# Side chains at the interface of a minibinder and an ArsR family regulator

A phenylalanine on a strand, just past a glycine–arginine loop, was the most distinctive residue of this site. The target was a bacterial DNA-binding transcriptional regulator of the ArsR family, and the binder was a helical minibinder of 72 residues.

Target sequence: MTAQNIQDDLSAPDTLELRAKLFRGLSDPSRLTILDALVSDERNVQEIVGHTGLGQPNVSNHLRCLLECGLVSRRSKGRFVRYRLADRRVADLIRDAGQLLASTANGVDACQSYTD

Starting binder: PTLKEAKDLIDKYPYKKDALELLDEVVEQAKEYGLDEEMEQNALGDFEVYPISEDDWEIVFEAIKAEVAASQ

This is the structural model for those sequences.
């Protein structure tokens, strides 16, 4: 239900369903680990593999998805193609989730409402 | 294999626009900085972002090497 008295963004594409889809995309542990590796700096593929401990095909597959949805971008820099978070707000979201867990991790861990 | 042949192979795939951009970037990097083993190993991970067959990526990578060698 629309709350017309809110001073928020009136953009038509920004629906709660679309935000829910965004969060489902972020819930993959491997994908989230890759995003976390990019919070502090841009990295080439080998650096992401080393930082995350994931296999290279797995990293590359998630990078494709992240590039397609616009959460990650890439550029040539020096001798390597490097990947980075496409928007500072992606980094902010990841950091805020970590800060929230500083006070609520036990509740999240124990929550029986999650099906997986 | 030539760079044109490599581009023709990539053009058959759904992610062709992004894969062709990546190819151009890697070729230019290799011409500017040289192409050493570390760059080759890292570039394999970059190309794997786009699901093209292993055989076709092998051809593409050999075309990159040939193009860089010709430019020396």
């Amino acid at each position: 239900m629309t709350a017309q008295n809110i001073q928020d963004d009136l953009s038509a594409p920004d629906t709660l369903e679309l935000r829910a889809k965004l969060f489902r995309g972020l819930s993959d542990p491997s994908r989230l680990t890759i995003l976390d590796a990019l919070v502090s700096d841009e990295r080439n593929v080998q650096e992401i593999v080393g930082h995350t401990g994931l296999g290279q095909p797995n990293v590359s597959n998630h990078l494709r998805c992240l590039l397609e949805c616009g959460l990650v971008s890439r550029r040539s820099k020096g001798r390597f193609v490097r990947y980075r978070l496409a928007d500072r707000r992606v980094a902010d979201l990841i950091r805020d989730a970590g800060q929230l867990l500083a006070s609520t991790a036990n509740g999240v861990d124990a929550c029986q409402s999650y099906t997986d | 294999p030539t760079l044109k042949e490599a581009k023709d192979l990539i053009d058959k795939y759904p992610y062709k626009k992004d894969a062709l951009e990546l190819l151009d970037e890697v070729v230019e990097q290799a011409k500017e900085y040289g192409l050493d083993e570390e760059m080759e190993q890292n570039a394999l991970g970059d190309f794997e972002v786009y699901p093209i067959s292993e055989d076709d990526w092998e051809i593409v990578f050999e075309a990159i090497k040939a193009e860089v060698a010709a430019s020396q």

All structures and binding changes described here were computed, not observed. Each trial edited the reference, meaning the leading design at that point, and was compared with it.

## Trial 1: Asp46Ile and Tyr50Gln

In the binder's third helix, Asp46 lay against target Val81 and hydrogen-bonded to Tyr83, while Tyr50 hydrogen-bonded to target Arg74. The bottom line on Asp46Ile with Tyr50Gln was much poorer predicted binding. The variant could not be placed reliably. Isoleucine cannot make aspartate's hydrogen bond and glutamine is shorter than tyrosine, so either edit may have been responsible.

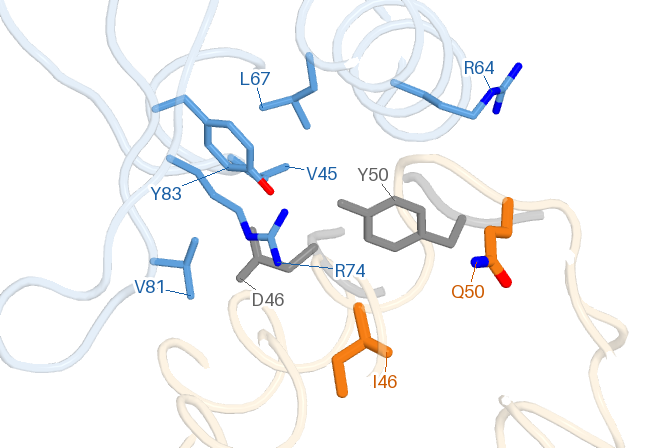
Asp46Ile and Tyr50Gln overlaid on the reference pose, with old side chains gray, new ones orange and target residues, including Arg74, Val81 and Tyr83, blue. Each close-up shows one of several predicted models, with close polar atoms joined by dashes; a bond that most other predictions lack is treated as absent in the text.

## Trial 2: Asn42His and Gly45His

Also in the third helix, Asn42 nestled among target Asn44, Gln46 and Phe80, hydrogen-bonding to the backbone of Val45 and Gln46. The binder's Gly45 bonded through its backbone to target Ser60. The computed effect of Asn42His with Gly45His on binding was strongly negative. Both histidines found hydrogen bonds, but the original ones disappeared. The rings probably fitted poorly so close to the target.

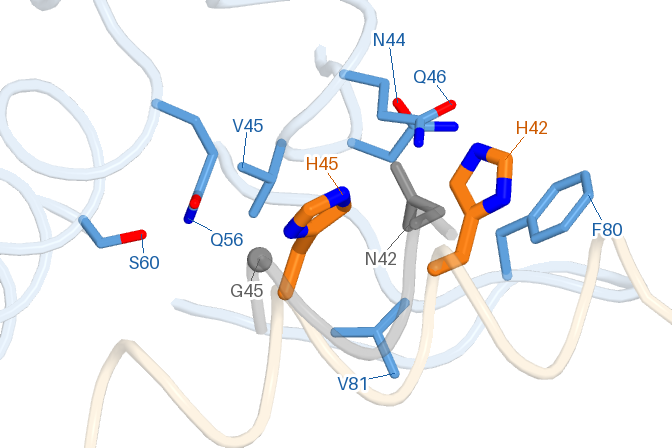
Asn42His and Gly45His near target Asn44, Val45, Gln46 and Ser60.

## Trial 3: Glu38Asp and Asn42Ser

Glu38, early in the third helix, formed a salt bridge with target Arg79 and, like Asn42, touched target Phe80. With Glu38Asp and Asn42Ser in place, the binder was predicted to bind more tightly, and it became the reference. Both shorter residues retained only Phe80, while the binder's Asp46 settled against target Tyr83. These contacts did not readily explain the gain.

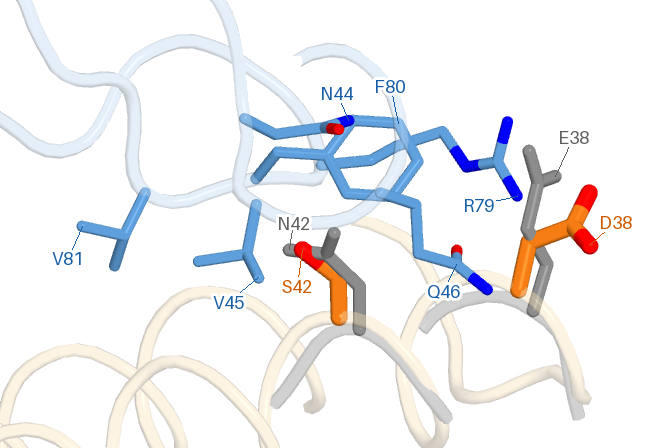
Glu38Asp and Asn42Ser near target Gln46, Arg79 and Phe80.

## Trial 4: Met39Leu and Glu48Met

In the third helix, Met39 rested on target Arg79, and Glu48 now only grazed target Gln56, Pro57 and Ser60. From what the model said, Met39Leu with Glu48Met likely diminished binding. Met48 reached target Pro57, but Leu39 scarcely met Arg79, and the binder's Gln29 changed hydrogen-bond partners. Branched leucine may have lacked methionine's reach, though neither edit was tested alone.

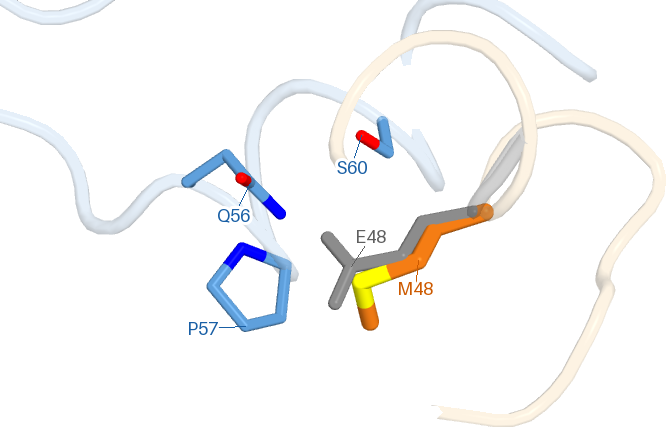
Glu48Met near target Gln56, Pro57 and Ser60.

## Trial 5: Ser42Asn and Pro51Glu

Ser42 touched only target Phe80, and Pro51, in the loop after the third helix, had no lasting partner. The bottom line on Ser42Asn with Pro51Glu was improved predicted binding, making this the reference. Asn42 recovered its backbone hydrogen bonds, and Glu51 formed a salt bridge with target Arg64. Both plausibly helped, outweighing a lost bond between the binder's Asp18 and target Arg74.

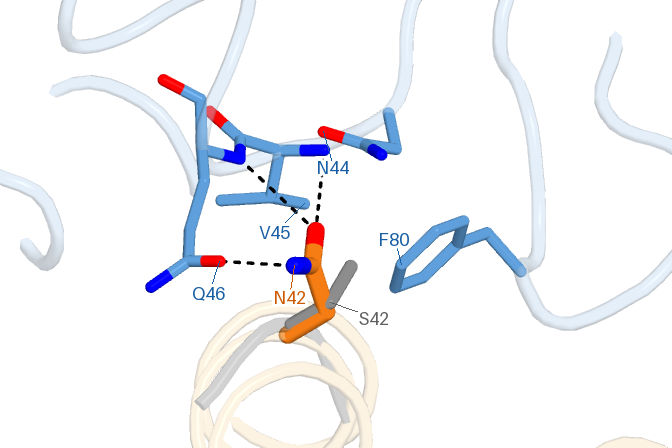
Ser42Asn near target Asn44, Val45, Gln46 and Phe80.

## Trial 6: Asn42Leu and Gly45Tyr

Asn42 again bonded to the target backbone, and Gly45 to target Ser60. The modelled effect of Asn42Leu with Gly45Tyr on binding was strongly negative. Leucine kept the neighbours but lacked an amide for hydrogen bonding. Tyr45 met target Val45 and Gln56, while the binder's Tyr15 lost target Glu68, suggesting that the added bulk shifted the binder.

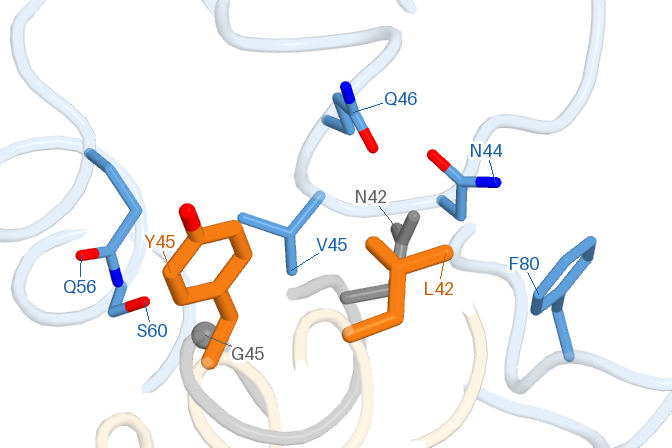
Asn42Leu and Gly45Tyr near target Val45, Gln46, Gln56 and Phe80.

## Trial 7: Asp38Glu and Glu48Gln

Asp38 lay against target Phe80, and Glu48 skimmed the target helix around Gln56. With Asp38Glu and Glu48Gln, the binder was expected to bind about as before, so the reference stood. Glu38 regained the salt bridge to target Arg79, and Gln48 hydrogen-bonded to target Gln56. Such bonds may gain little when water is an equally good partner.

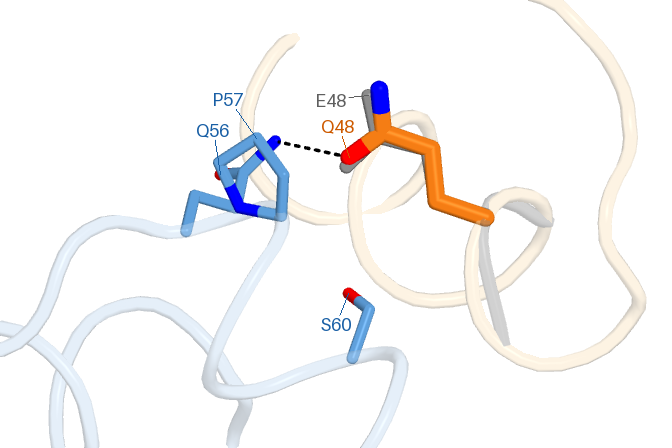
Glu48Gln near target Gln56, Pro57 and Ser60.

## Trial 8: Gln29Leu and Tyr33Phe

In the second helix, Gln29 touched target Phe80 and hydrogen-bonded to the backbone there and at Gly78. Tyr33 covered target Gly78 and Arg79. According to the model, Gln29Leu with Tyr33Phe likely had little effect on binding. Leu29 lay against target Ser76, Arg79 and Phe80, perhaps replacing hydrogen bonds with nonpolar contact. Phe33 kept the ring's contacts without the hydroxyl.

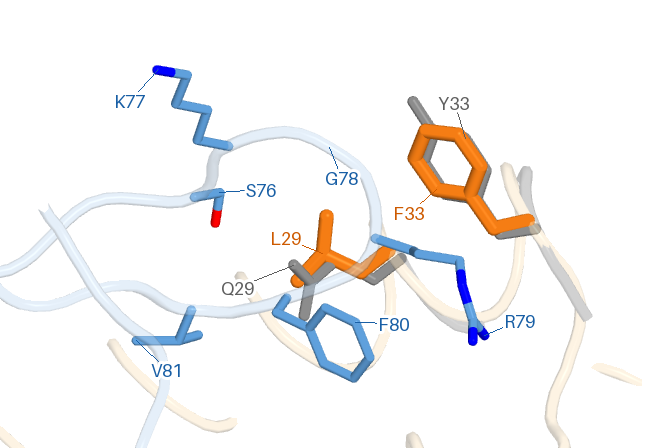
Gln29Leu and Tyr33Phe near target Ser76, Gly78, Arg79 and Phe80.

## Trial 9: Tyr33Phe and Tyr50Leu

Tyr33 covered the target's loop, and Tyr50 offered its hydroxyl to target Arg74. The bottom line on Tyr33Phe with Tyr50Leu was poorer predicted binding. Phe33 held its contacts, but Leu50 found no stable partner, and the binder's Glu25 lost its bond to target Ser76. Since Phe33 had been tolerated in trial 8, Tyr50Leu was the likelier cause.

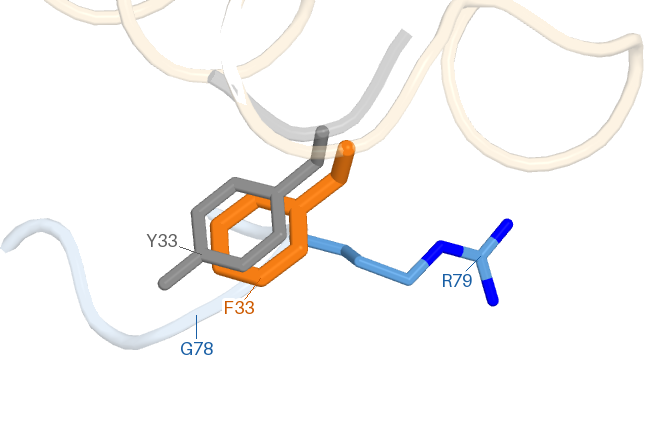
Tyr33Phe beside target Gly78 and Arg79.

## Trial 10: Tyr15Arg and Val49Tyr

Tyr15, in a binder loop, touched target Arg64 and hydrogen-bonded to Glu68. Val49, in the third helix, sat against target Ser60, Leu63 and Arg64. The predicted effect of Tyr15Arg with Val49Tyr on binding was strongly negative. No dependable complex emerged. Arg15 might have repelled target Arg64, or Tyr49 might have overfilled valine's space.

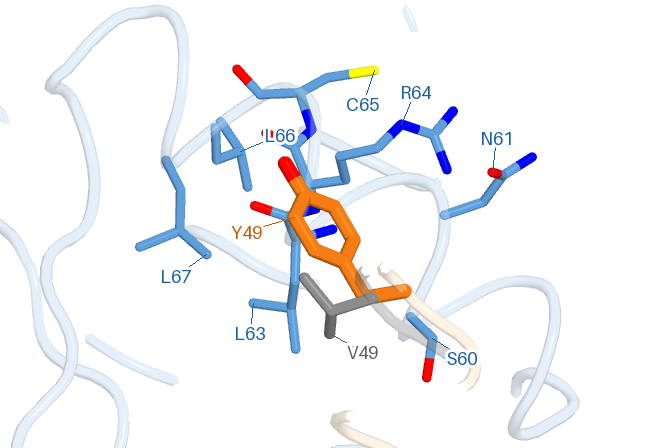
Val49Tyr overlaid on the reference pose near target Ser60, Leu63 and Arg64.

## Trial 11: Asn42Phe and Glu48Tyr

Asn42 bonded to the backbone of target Val45 and Gln46, whereas Glu48 made only glancing contact. Carrying Asn42Phe and Glu48Tyr, the binder was predicted to bind far more loosely. Tyr48 met target Pro57 and Ser60. Phe42 touched target Gln46 and Phe80 but made no hydrogen bonds, and the binder's Gln29 and Met39 lost contacts nearby, as though the ring had wedged the surfaces apart.

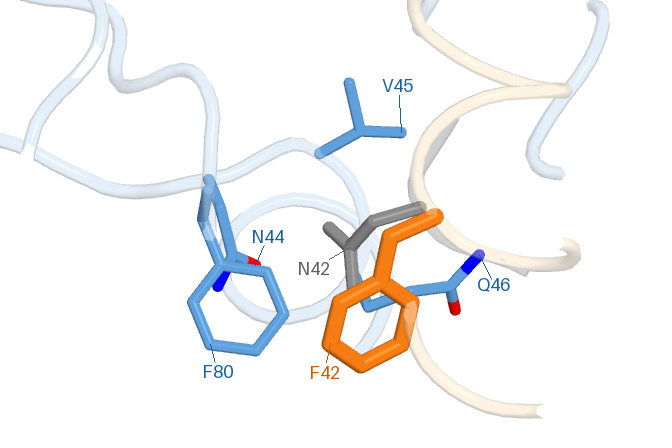
Asn42Phe near target Asn44, Val45, Gln46 and Phe80.

## Trial 12: Asp36Glu and Glu48Lys

Asp36, in the loop before the third helix, formed a salt bridge with target Arg79, and Glu48 lay at the interface's edge. From what the model said, Asp36Glu with Glu48Lys likely left binding unchanged. Glu36 largely let go of Arg79, but the binder's Asp38 took over the bridge, apparently compensating. Lys48 stayed peripheral, which may explain why reversing its charge was tolerated.

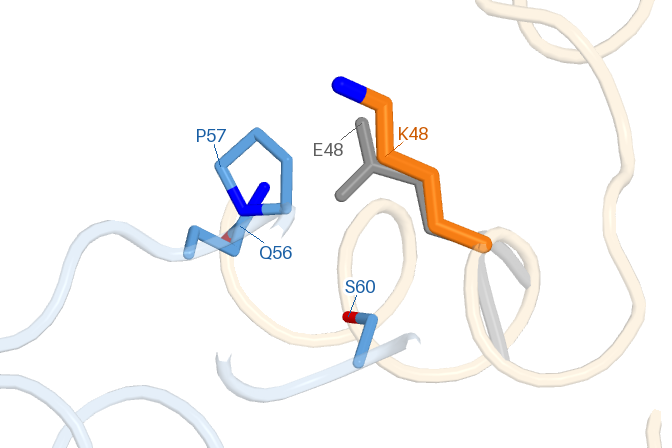
Glu48Lys near target Gln56, Pro57 and Ser60.

## Trial 13: Leu44Val and Glu48Asp

The binder's Leu44, in the third helix, only brushed target Gln56, as did Glu48. The bottom line on Leu44Val with Glu48Asp was essentially unaffected binding in the prediction. Val44 remained marginal, while Asp48 hydrogen-bonded to target Gln56 and touched Ser60. As in trial 7, bonding to Gln56 seemed to add little.

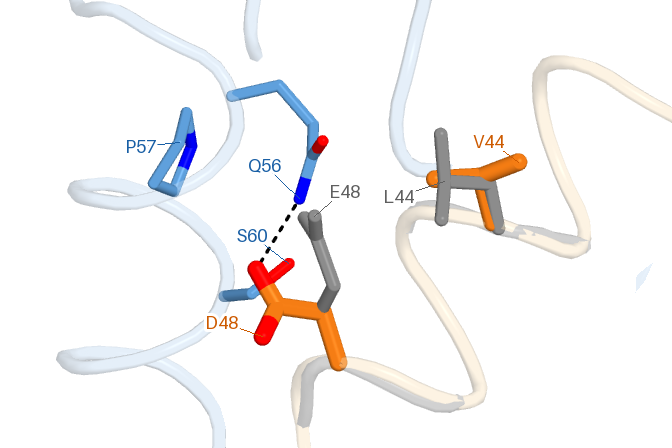
Leu44Val and Glu48Asp near target Gln56, Pro57 and Ser60.

## Trial 14: Val49Tyr and Tyr50Ile

Val49 fitted against target Ser60, Leu63 and Arg64, and Tyr50 bonded to target Arg74. The computed effect of Val49Tyr with Tyr50Ile on binding was strongly negative. Tyr49 lost target Leu63, Ile50 had no consistent partner, and the salt bridge from the binder's Glu25 to target Arg74 broke. A poorer nonpolar fit and a less well held arginine probably both contributed.

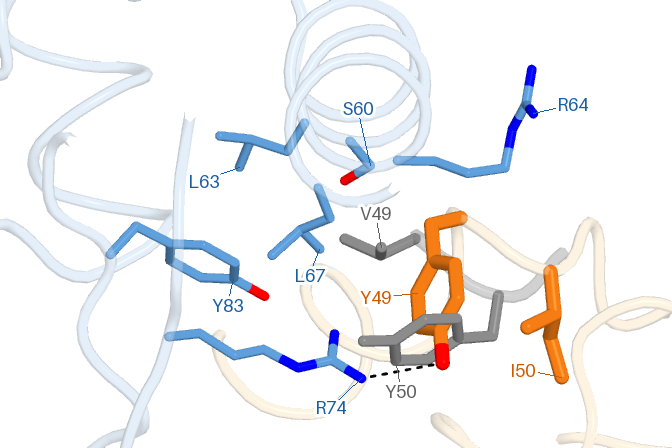
Val49Tyr and Tyr50Ile near target Leu63, Arg64 and Arg74.

## Trial 15: Gln41Arg and Val49Glu

Gln41, in the third helix, leaned on target Gln46, and Val49 covered target Leu63. With Gln41Arg and Val49Glu, the binder was expected to bind far more loosely. Its position on the target became uncertain. Pressing a carboxylate against leucine was a plausible cost, although Arg41 could not be excluded.

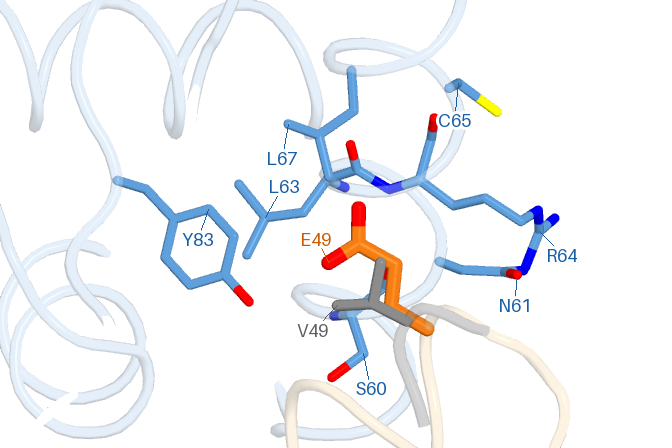
Val49Glu overlaid on the reference pose near target Ser60, Leu63 and Arg64.

## Trial 16: Asn42Gly and Glu51Lys

Asn42 bonded to the target backbone, and Glu51 paired with target Arg64. According to the model, Asn42Gly with Glu51Lys likely diminished binding. Gly42 hardly reached target Gln46, and Lys51 put a positive charge beside Arg64. Repulsion probably mattered, as might glycine's lost contacts and weak tendency to form helix.

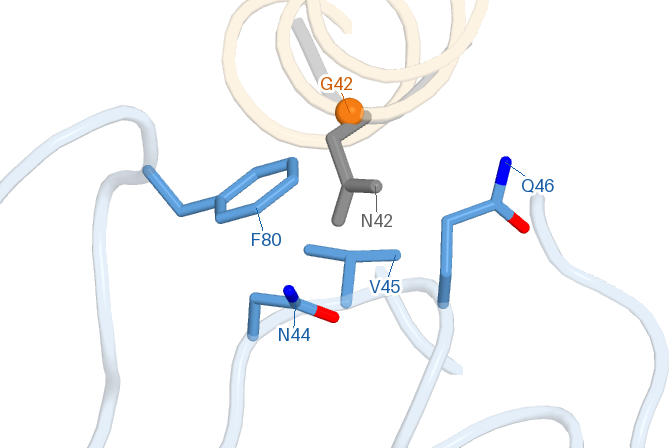
Asn42Gly near target Asn44, Val45, Gln46 and Phe80.

## Trial 17: Gln29Leu and Gln41Glu

Gln29 bonded to the backbone of target Gly78 and Phe80, while Gln41 touched target Gln46. The bottom line on Gln29Leu with Gln41Glu was little change in predicted binding. Leu29 rested on target Ser76 and Phe80, and the similarly shaped Glu41 kept Gln46. Again, nonpolar contact appeared sufficient at binder position 29.

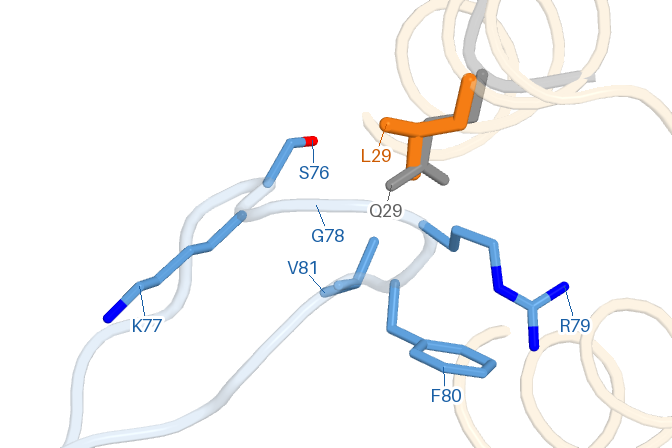
Gln29Leu near target Ser76, Gly78 and Phe80.

## Trial 18: Leu22Lys and Glu48Asn

Leu22, in the second helix, lay against target Arg74, and Glu48 remained at the margin. The modelled effect of Leu22Lys with Glu48Asn on binding was strongly negative. The model found no convincing arrangement for the pair. Because binder position 48 had accepted similar polar residues, lysine's charge beside target Arg74 was the more probable cause.

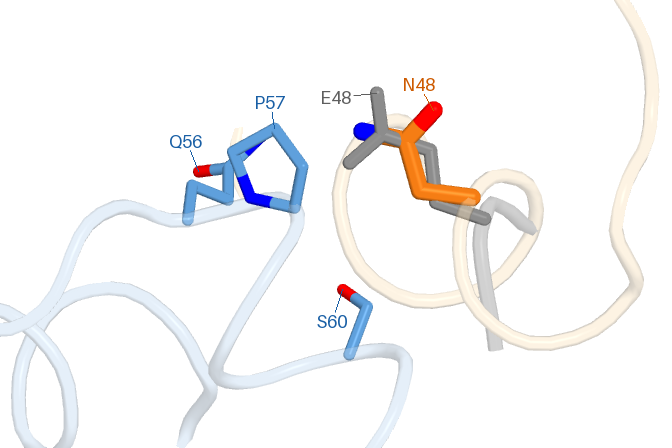
Glu48Asn overlaid on the reference pose near target Gln56, Pro57 and Ser60.

## Trial 19: Asp36Ser and Glu48Gly

Asp36 paired with target Arg79, and Glu48 grazed target Gln56, Pro57 and Ser60. With Asp36Ser and Glu48Gly, the binder was predicted to bind much as before. Ser36 hydrogen-bonded to Arg79, and the binder's Asp38 again supplied the salt bridge. Gly48 made only faint contact, suggesting that a side chain there was dispensable.

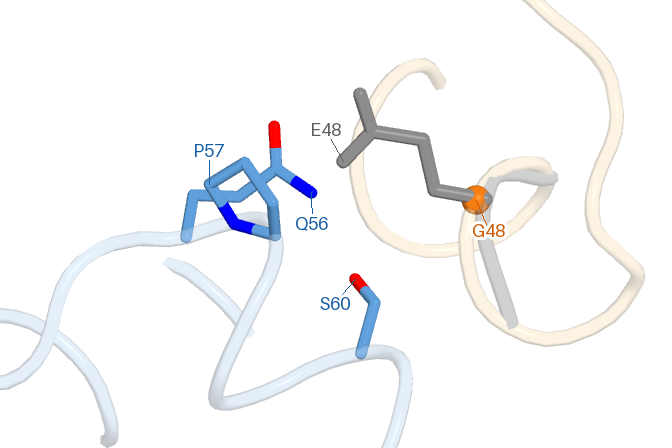
Glu48Gly near target Gln56, Pro57 and Ser60.

## The final design

The best design was the reference from trial 5. It differed from the start by Glu38Asp and Pro51Glu, with Asn42 restored. Its modelled interface was confident, and its predicted binding was far better than the start's.

Final binder: PTLKEAKDLIDKYPYKKDALELLDEVVEQAKEYGLDEDMEQNALGDFEVYEISEDDWEIVFEAIKAEVAASQ

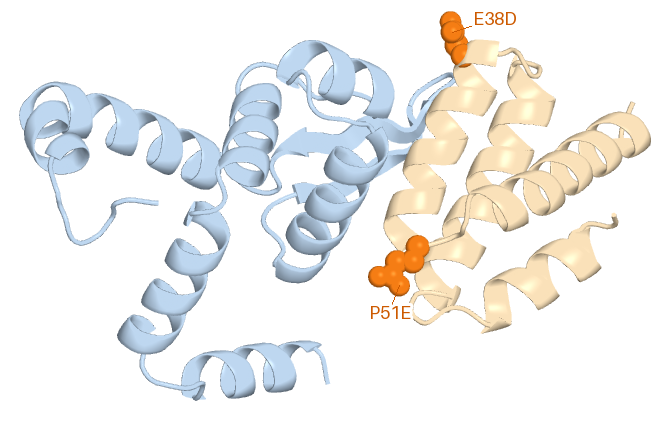
The final complex, with the target pale blue, the binder pale orange and the Glu38Asp and Pro51Glu side chains as orange spheres.

## What this target wants from a binder

Edits came in pairs, so preferences at single positions remain inferences. The predictions favored acidic and nonpolar or aromatic partners for the target's arginines: binder Glu51 and Tyr15 at Arg64; Leu22, Glu25 and Tyr50 at Arg74; and Met39, a ring at position 33 and a carboxylate from position 36 or 38 at Arg79.

Along the binder's third helix, they favored a compact polar residue at 42 beside target Phe80 (asparagine, though serine also served), glycine at 45, aspartate at 46 for target Tyr83, and a small nonpolar valine at 49 against target Leu63. Binder position 29 accepted glutamine or leucine, and the marginal positions 44 and 48 tolerated substitution, although variants with methionine, tyrosine or asparagine at 48 fared worse alongside other edits.

The predictions argued against bulk at binder positions 42, 45 and 49, a charge at 49, replacing Tyr50, and positive side chains near target Arg64 or Arg74.